One lysine stood out on the target, a ribosomal protein L7Ae/L30e/S12e/Gadd45 domain-containing protein from Tissierellia bacterium: the starting design, a 70-residue minibinder, surrounded it with both nonpolar and acidic side chains. Nothing was tested at the bench, so every structure and every effect on binding is a model's prediction.

Target sequence: MNSGEVWKTKVLSLLGFAAKSGNLVTGSFAVDRALKEGSIDLLLFSEETSKKTIASFLHQRDLPSAVLTDSATMSKLTGVSNRHVFAVKRGKLAEAMIKEISRR

Starting binder: MEEEELEALKEDYAMIIDRLIDDFSEETKERLREFFEEAMKNVKSEEELMKVFRKLLKRIDEVEKARKKQ

Predicted complex (target, then binder):
């Protein structure tokens, strides 16, 4: 029996690796630019991200997405502070995260 | 960094690699694991470990792209 916490724990375990490997774009401005370049497969948001902001990014591209956890925890995992919007580049890390998100 | 801590990190990275390549053929998994293990022989810092990981991840993504060719 899976709980909603299992999928999130698994995605969070991969988030740090995405950041360390150069596969994570952080921050609204950088994510907006990266979406225009077209090699983003997944959008991730902190719990503090407004619904309006989330909708704005999803209207640009119809991509898988998830709200993960509070900004402080995301900062600890990614090594960047005060960020609410993240994007994962195309690749096996994004695929693994999307797979776990599909189980929520 | 202490040798024990570095070895624990190497094991953590190996676990992530295994998770990412789980759906590859056994032949491909063996080749990628051998590449990783050989590259890790002389890693003495987390910085070097991350460089190896980035190279392997790039290789993994190339393999995946070839498998999904349209």
């Amino acid at each position: 029996m899976n709980s909603g916490e299992v999928w999130k724990t698994k995605v969070l375990s991969l988030l740090g690796f995405a950041a360390k490997s150069g596969n994570l774009v952080t921050g609204s401005f950088a994510v907006d630019r990266a979406l225009k370049e077209g090699s983003i497969d997944l959008l991730l948001f902190s719990e503090e991200t407004s619904k309006k902001t989330i909708a704005s990014f999803l209207h640009q591209r119809d991509l898988p997405s998830a709200v993960l956890t509070d900004s402080a925890t995301m900062s600890k995992l990614t090594g960047v502070s005060n960020r609410h919007v993240f994007a994962v580049k195309r690749g096996k890390l994004a695929e693994a995260m999307i797979k776990e998100i599909s189980r929520r | 960094m202490e040798e024990e801590e570095l070895e624990a990190l190497k094991e953590d990275y190996a676990m992530i690699i295994d998770r990412l390549i789980d759906d590859f053929s056994e032949e491909t998994k063996e080749r990628l694991r051998e590449f990783f293990e050989e590259a890790m022989k002389n890693v003495k810092s987390e910085e070097e470990l991350m460089k190896v990981f980035r190279k392997l991840l790039k290789r993994i993504d190339e393999v995946e792209k070839a498998r999904k060719k349209q």

That lysine was target K92, met by the binder's first and third helices and the loop after helix 1. The same helices also covered target L14, F17, K20, S21 and L93.

## Variant 1: I16->M + F24->L

Binder I16, in helix 1, lay against target L14 and F17, while F24, in the loop, rested on target K92. Against the template, at this point the starting design, predicted binding was weaker. The variant could not be placed reliably on the target, leaving no contacts to explain the loss.

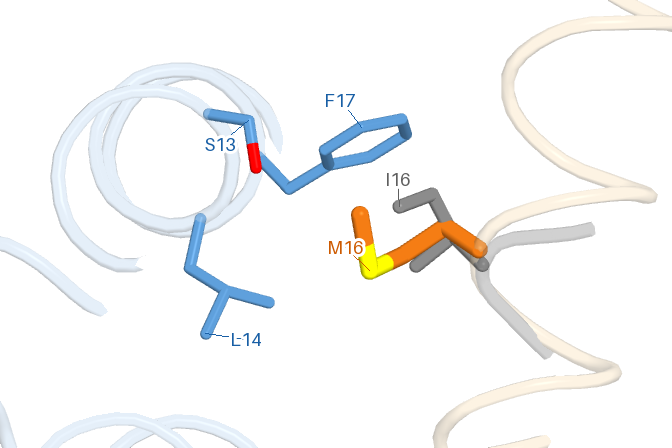
I16->M beside target S13, L14 and F17, with the old side chain gray, the new one orange and target residues blue. The close-ups each come from a single predicted structure, whose polar contacts are dashed; the discussion ignores those that don't recur across predictions.

## Variant 2: R19->F + L20->D

In binder helix 1, R19 touched target L14 and formed a salt bridge with target E100; L20 contacted target K92 and L93, with a backbone hydrogen bond to the lysine. Placed in the template, these edits shifted predicted binding unfavorably. No dependable pose emerged. Burying a carboxylate beside a leucine was plausibly costly, though neither edit was isolated.

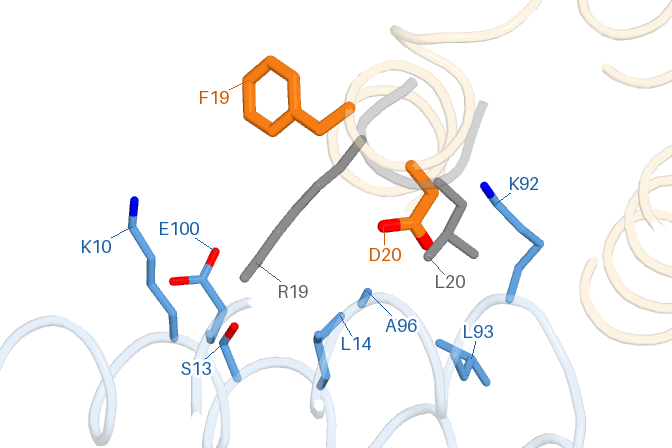
R19->F + L20->D, laid onto the template's pose, near target L14, K92, L93 and E100.

## Variant 3: R19->K + K68->R

Binder R19 reached target L14 and E100, whereas K68, late in helix 3, had no lasting contact. Under this variant, the modelled interaction was essentially unaffected, and the template stayed. Binder K19 held no steady contact and R68 only grazed target E95, suggesting that the original salt bridge was dispensable.

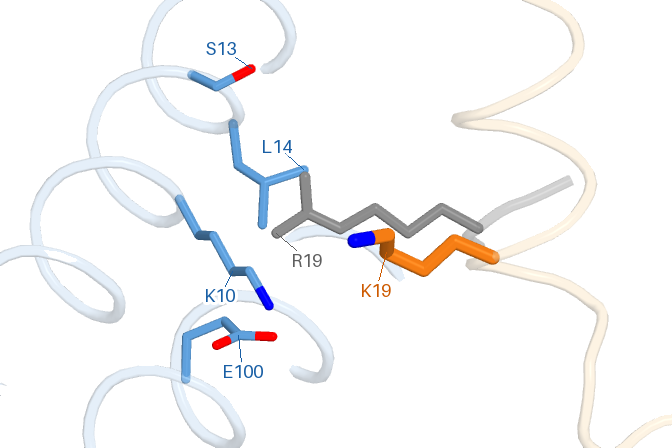
R19->K with target K10, S13, L14 and E100.

## Variant 4: D23->L

D23, in the binder's loop, formed a salt bridge with target K92 while sitting near the like charge of target E95. The edit was flagged for a predicted loss of affinity. The new pose was uncertain, but pairing with the lysine probably mattered more than relief from the neighboring acid.

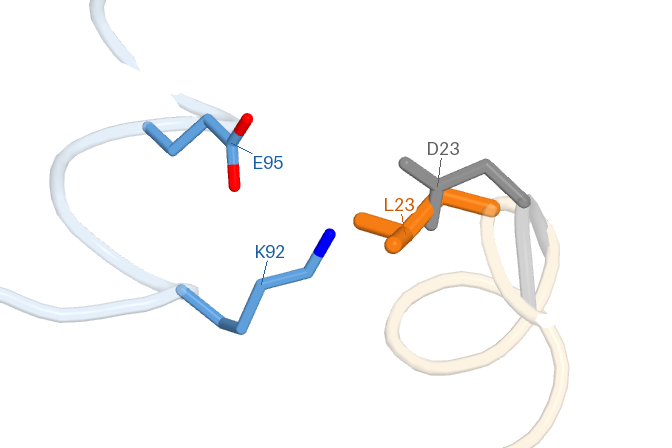
D23->L, laid onto the template's pose, beside target K92 and E95.

## Variant 5: R54->T + D61->W

In binder helix 3, R54 hydrogen-bonded to the backbone of target K20 and touched target S21; D61 hydrogen-bonded to the backbone of target K92. For computed binding, the pair was detrimental. No clear binding mode was found. Threonine may have been too short or tryptophan too bulky to preserve those bonds.

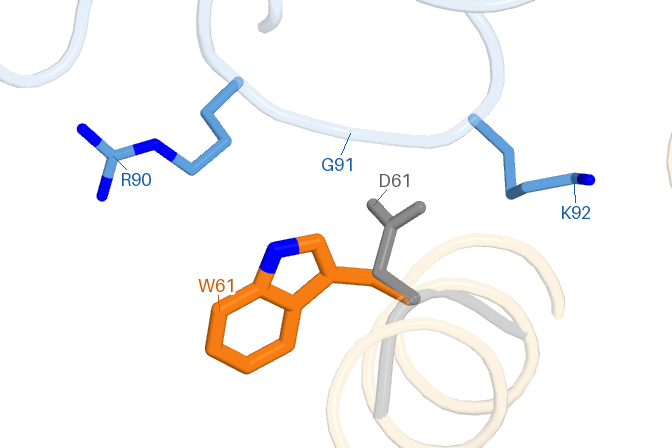
D61->W, laid onto the template's pose, near target R90, G91 and K92.

## Variant 6: D23->G + K68->F

Binder D23 paired with target K92, and binder K68 had no regular partner. The resulting design was predicted to bind more loosely than the template. Its placement was unresolved, but the result echoed variant 4, consistent with a need for the loop's acid.

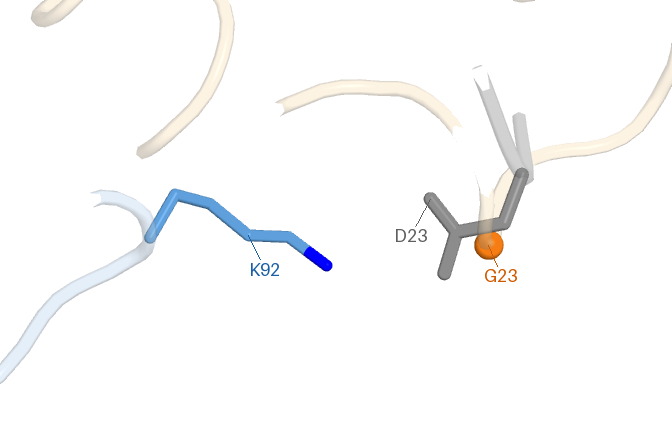
D23->G next to target K92.

## Variant 7: D12->E + E38->R

Neither D12 in binder helix 1 nor E38 in helix 2 had steady contact with the target. Compared with the template, predicted binding was far stronger, and both edits were carried forward. Binder E12 now lay against target F17, while R38 made no lasting contact. Glutamate's extra methylene probably helped it reach the ring, although an indirect contribution from the charge reversal could not be excluded.

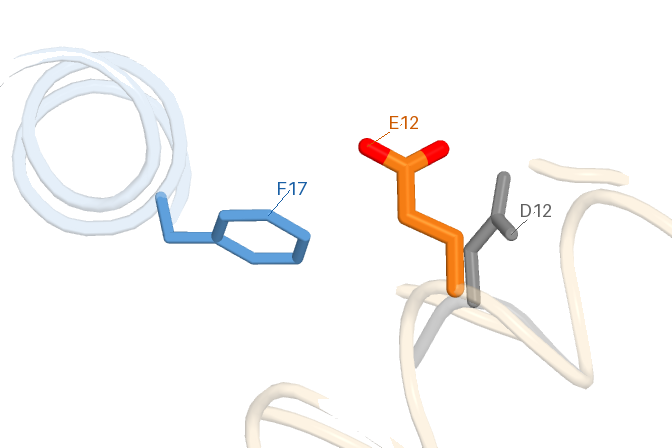
D12->E beside target F17.

## Variant 8: E64->D

Binder E64, in helix 3, leaned on target K92 and formed a salt bridge with it, close to target E95. Introduced into the new template, the edit shifted modelled binding very favorably and was kept. D64 made the same kinds of contact, so these did not explain the large gain. The shorter acid may have held the lysine with less side-chain freedom to lose.

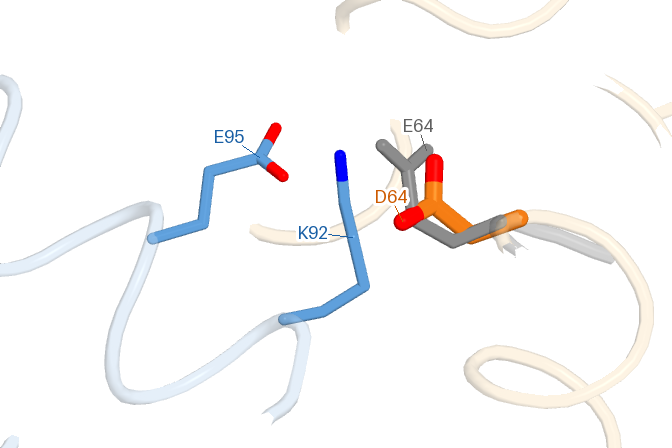
E64->D with target K92 and E95.

## Variant 9: R54->K + D61->N

Binder R54 bonded to the backbone of target K20 and touched target S21; binder D61 bonded to the backbone of target K92 and touched target G91. With these edits, the predicted interaction was favored, and both joined the template. K54 retained only the serine contact, and N61 only the hydrogen bond. Lost contacts hardly explained a gain, though a neutral amide may have been cheaper to shield from water than a carboxylate.

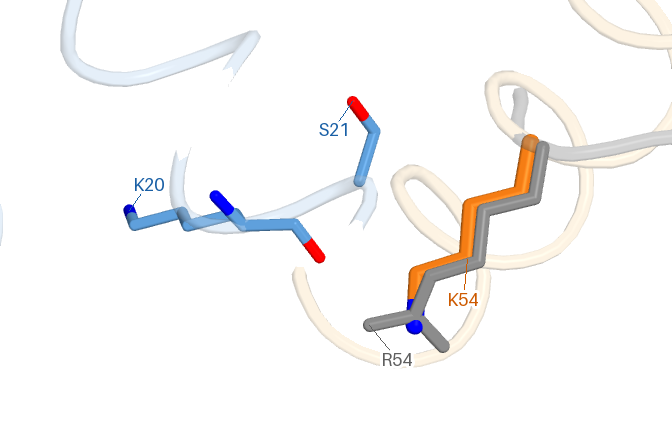
R54->K beside target K20 and S21.

## Variant 10: I16->P + E34->K

Binder I16 covered target L14 and F17; E34, in helix 2, had no stable contact. This pair drew a flag for lower predicted affinity. P16 reached only target F17, K34 remained unengaged, and binder E12 and F53 lost target F17 and S21, respectively. Proline, which lacks a backbone amide hydrogen, probably distorted helix 1.

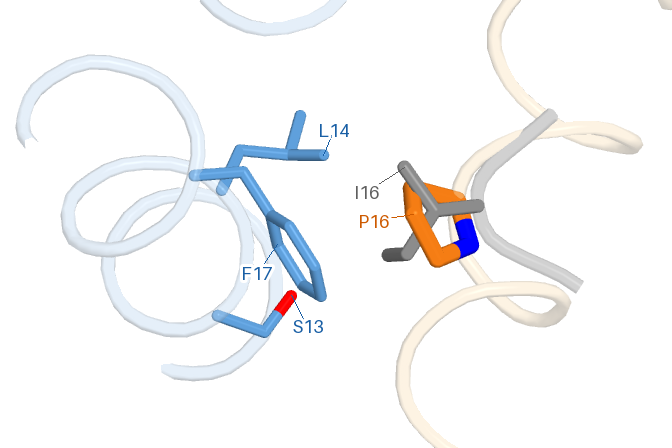
I16->P near target S13, L14 and F17.

## Variant 11: M50->Q + L57->M

Along binder helix 3, M50 rested on target K20 and L57 on target L93. For predicted binding, the edits were about neutral, and neither was kept. Both new side chains preserved those contacts, which may explain the tolerance, and M57 added target S21. Elsewhere, binder I16 left target L14, and binder R19 lost the hydrogen bonds it had by then formed with target K10 and S13.

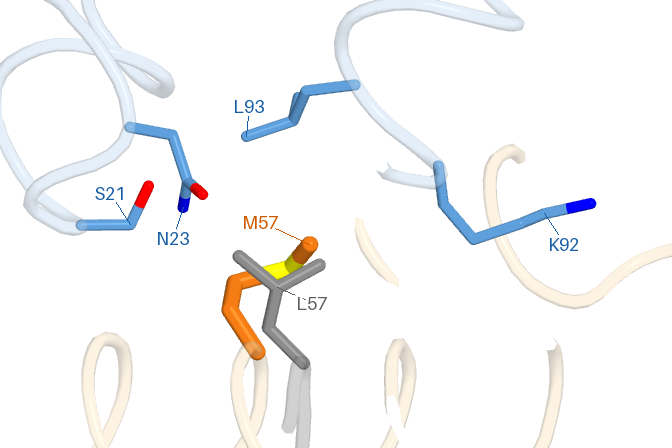
L57->M among target S21, N23, K92 and L93.

## Variant 12: A39->G

A39, in binder helix 2, had no persistent contact with the target. The edited binder was computed to hold about as tightly as the template, which was retained. Glycine made no steady contact either, so the lost methyl group apparently mattered little to the interface.

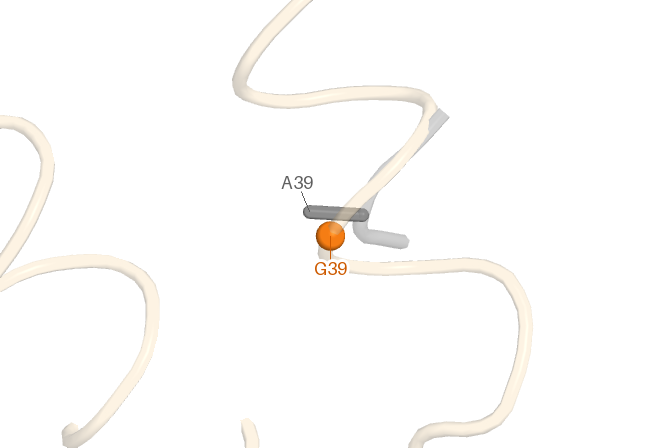
A39->G, with no target residue near enough to draw.

## Variant 13: E12->L + I60->Y

Binder E12 touched target F17, and I60, in helix 3, flanked target K92. Relative to the template, predicted binding was far weaker. No trustworthy pose remained. Tyrosine may have crowded the lysine, or leucine may have suited the interface's edge poorly; the two effects could not be separated.

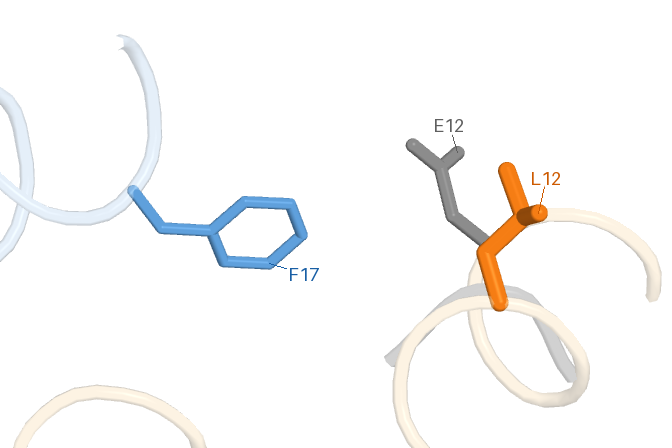
E12->L, laid onto the template's pose, beside target F17.

## Variant 14: F24->D + F53->M

Binder F24 lay along target K92, while F53, in helix 3, met target F17 and S21. In the template, these edits moved computed binding unfavorably. D24 gained a salt bridge to target K92, and M53 kept only target F17. Binder E12, L20 and L57 lost their packing against target F17, K92 and L93, respectively. The added charge pair apparently could not make up for removing both aromatic rings.

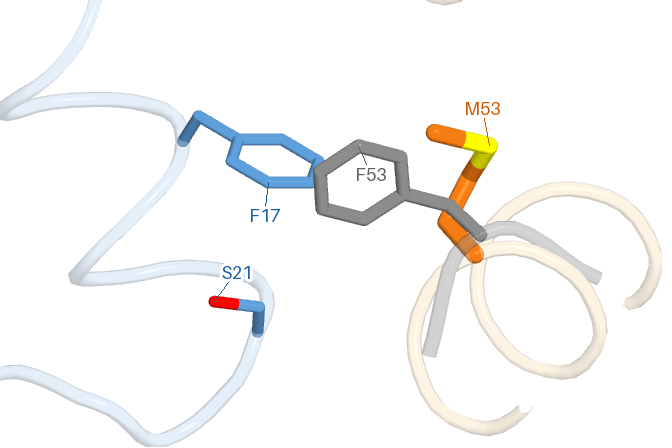
F53->M with target F17 and S21.

## Variant 15: L20->S + F53->Y

Binder L20 spanned target K92 and L93, and binder F53 spanned target F17 and S21. Under this variant, the modelled interaction was heavily disfavored. S20 still touched target K92 but lost the backbone hydrogen bond and target L93; Y53 retained only target F17. Binder L57 also left target L93, and R19 lost its bond to target S13. Either polar replacement could have loosened the nonpolar center of the interface.

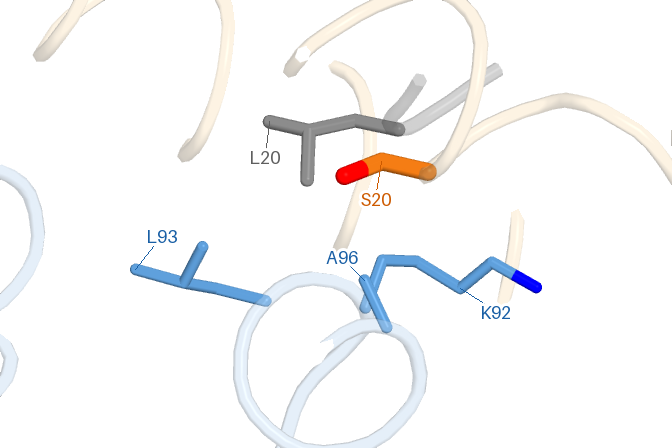
L20->S near target K92, L93 and A96.

## Variant 16: R19->F + K54->Y

Binder R19 hydrogen-bonded to target S13 and the backbone of target K10, and touched target L14; binder K54 rested on target S21. The flag here was a predicted drop in affinity. F19 spread over target K10, L14, A96 and E100, Y54 kept the serine contact, and binder K68 no longer sat near target K92. Lost hydrogen bonds were an incomplete explanation, since variant 11 shed them without evident cost; an aromatic ring may simply have fitted one of these positions poorly.

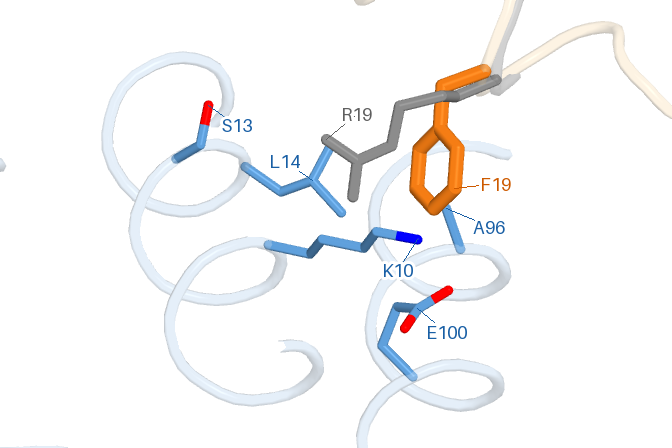
R19->F among target K10, S13, L14, A96 and E100.

## What the target favored

The best design was variant 9, carrying D12->E + E38->R + R54->K + D61->N + E64->D. It had a confidently modelled interface and was predicted to bind far better than the start.

Final binder: MEEEELEALKEEYAMIIDRLIDDFSEETKERLREFFERAMKNVKSEEELMKVFKKLLKRINEVDKARKKQ

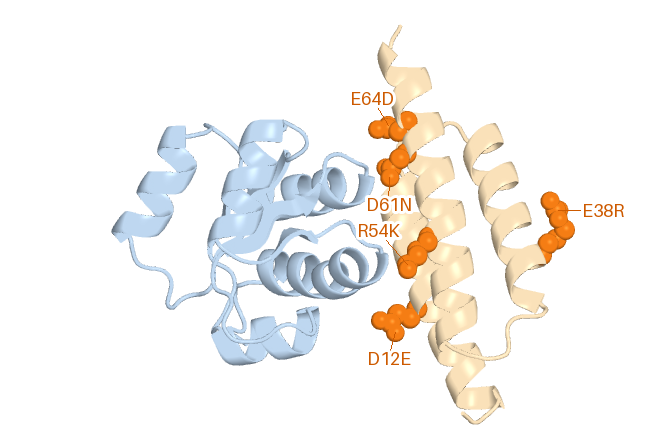
The final complex, with the target pale blue, the binder pale orange and side chains that differ from the start as orange spheres.

The predictions favored enclosing target K92 with two kinds of chemistry: binder L20, F24 and I60 against its nonpolar stem, and aspartates at binder positions 23 and 64 for its charge. Those acids had the clearest support, each coming from a single edit. Binder N61 added a hydrogen bond to the lysine's backbone.

Over target L14, F17 and L93, the favored design placed binder Y13, I16, L20, F53 and L57, with E12 reaching the target's ring. Binder E46, M50 and K54 met target K20 and S21. Glutamine at binder position 50 was tolerated together with methionine at 57, as was lysine at 19.

The predictions argued against removing the acid at binder position 23. On the less certain evidence of paired edits, they also discouraged proline or methionine at 16, small polar residues at 20, replacing the phenylalanines at 24 and 53, leucine at 12, and aromatic bulk at 19, 54, 60 or 61.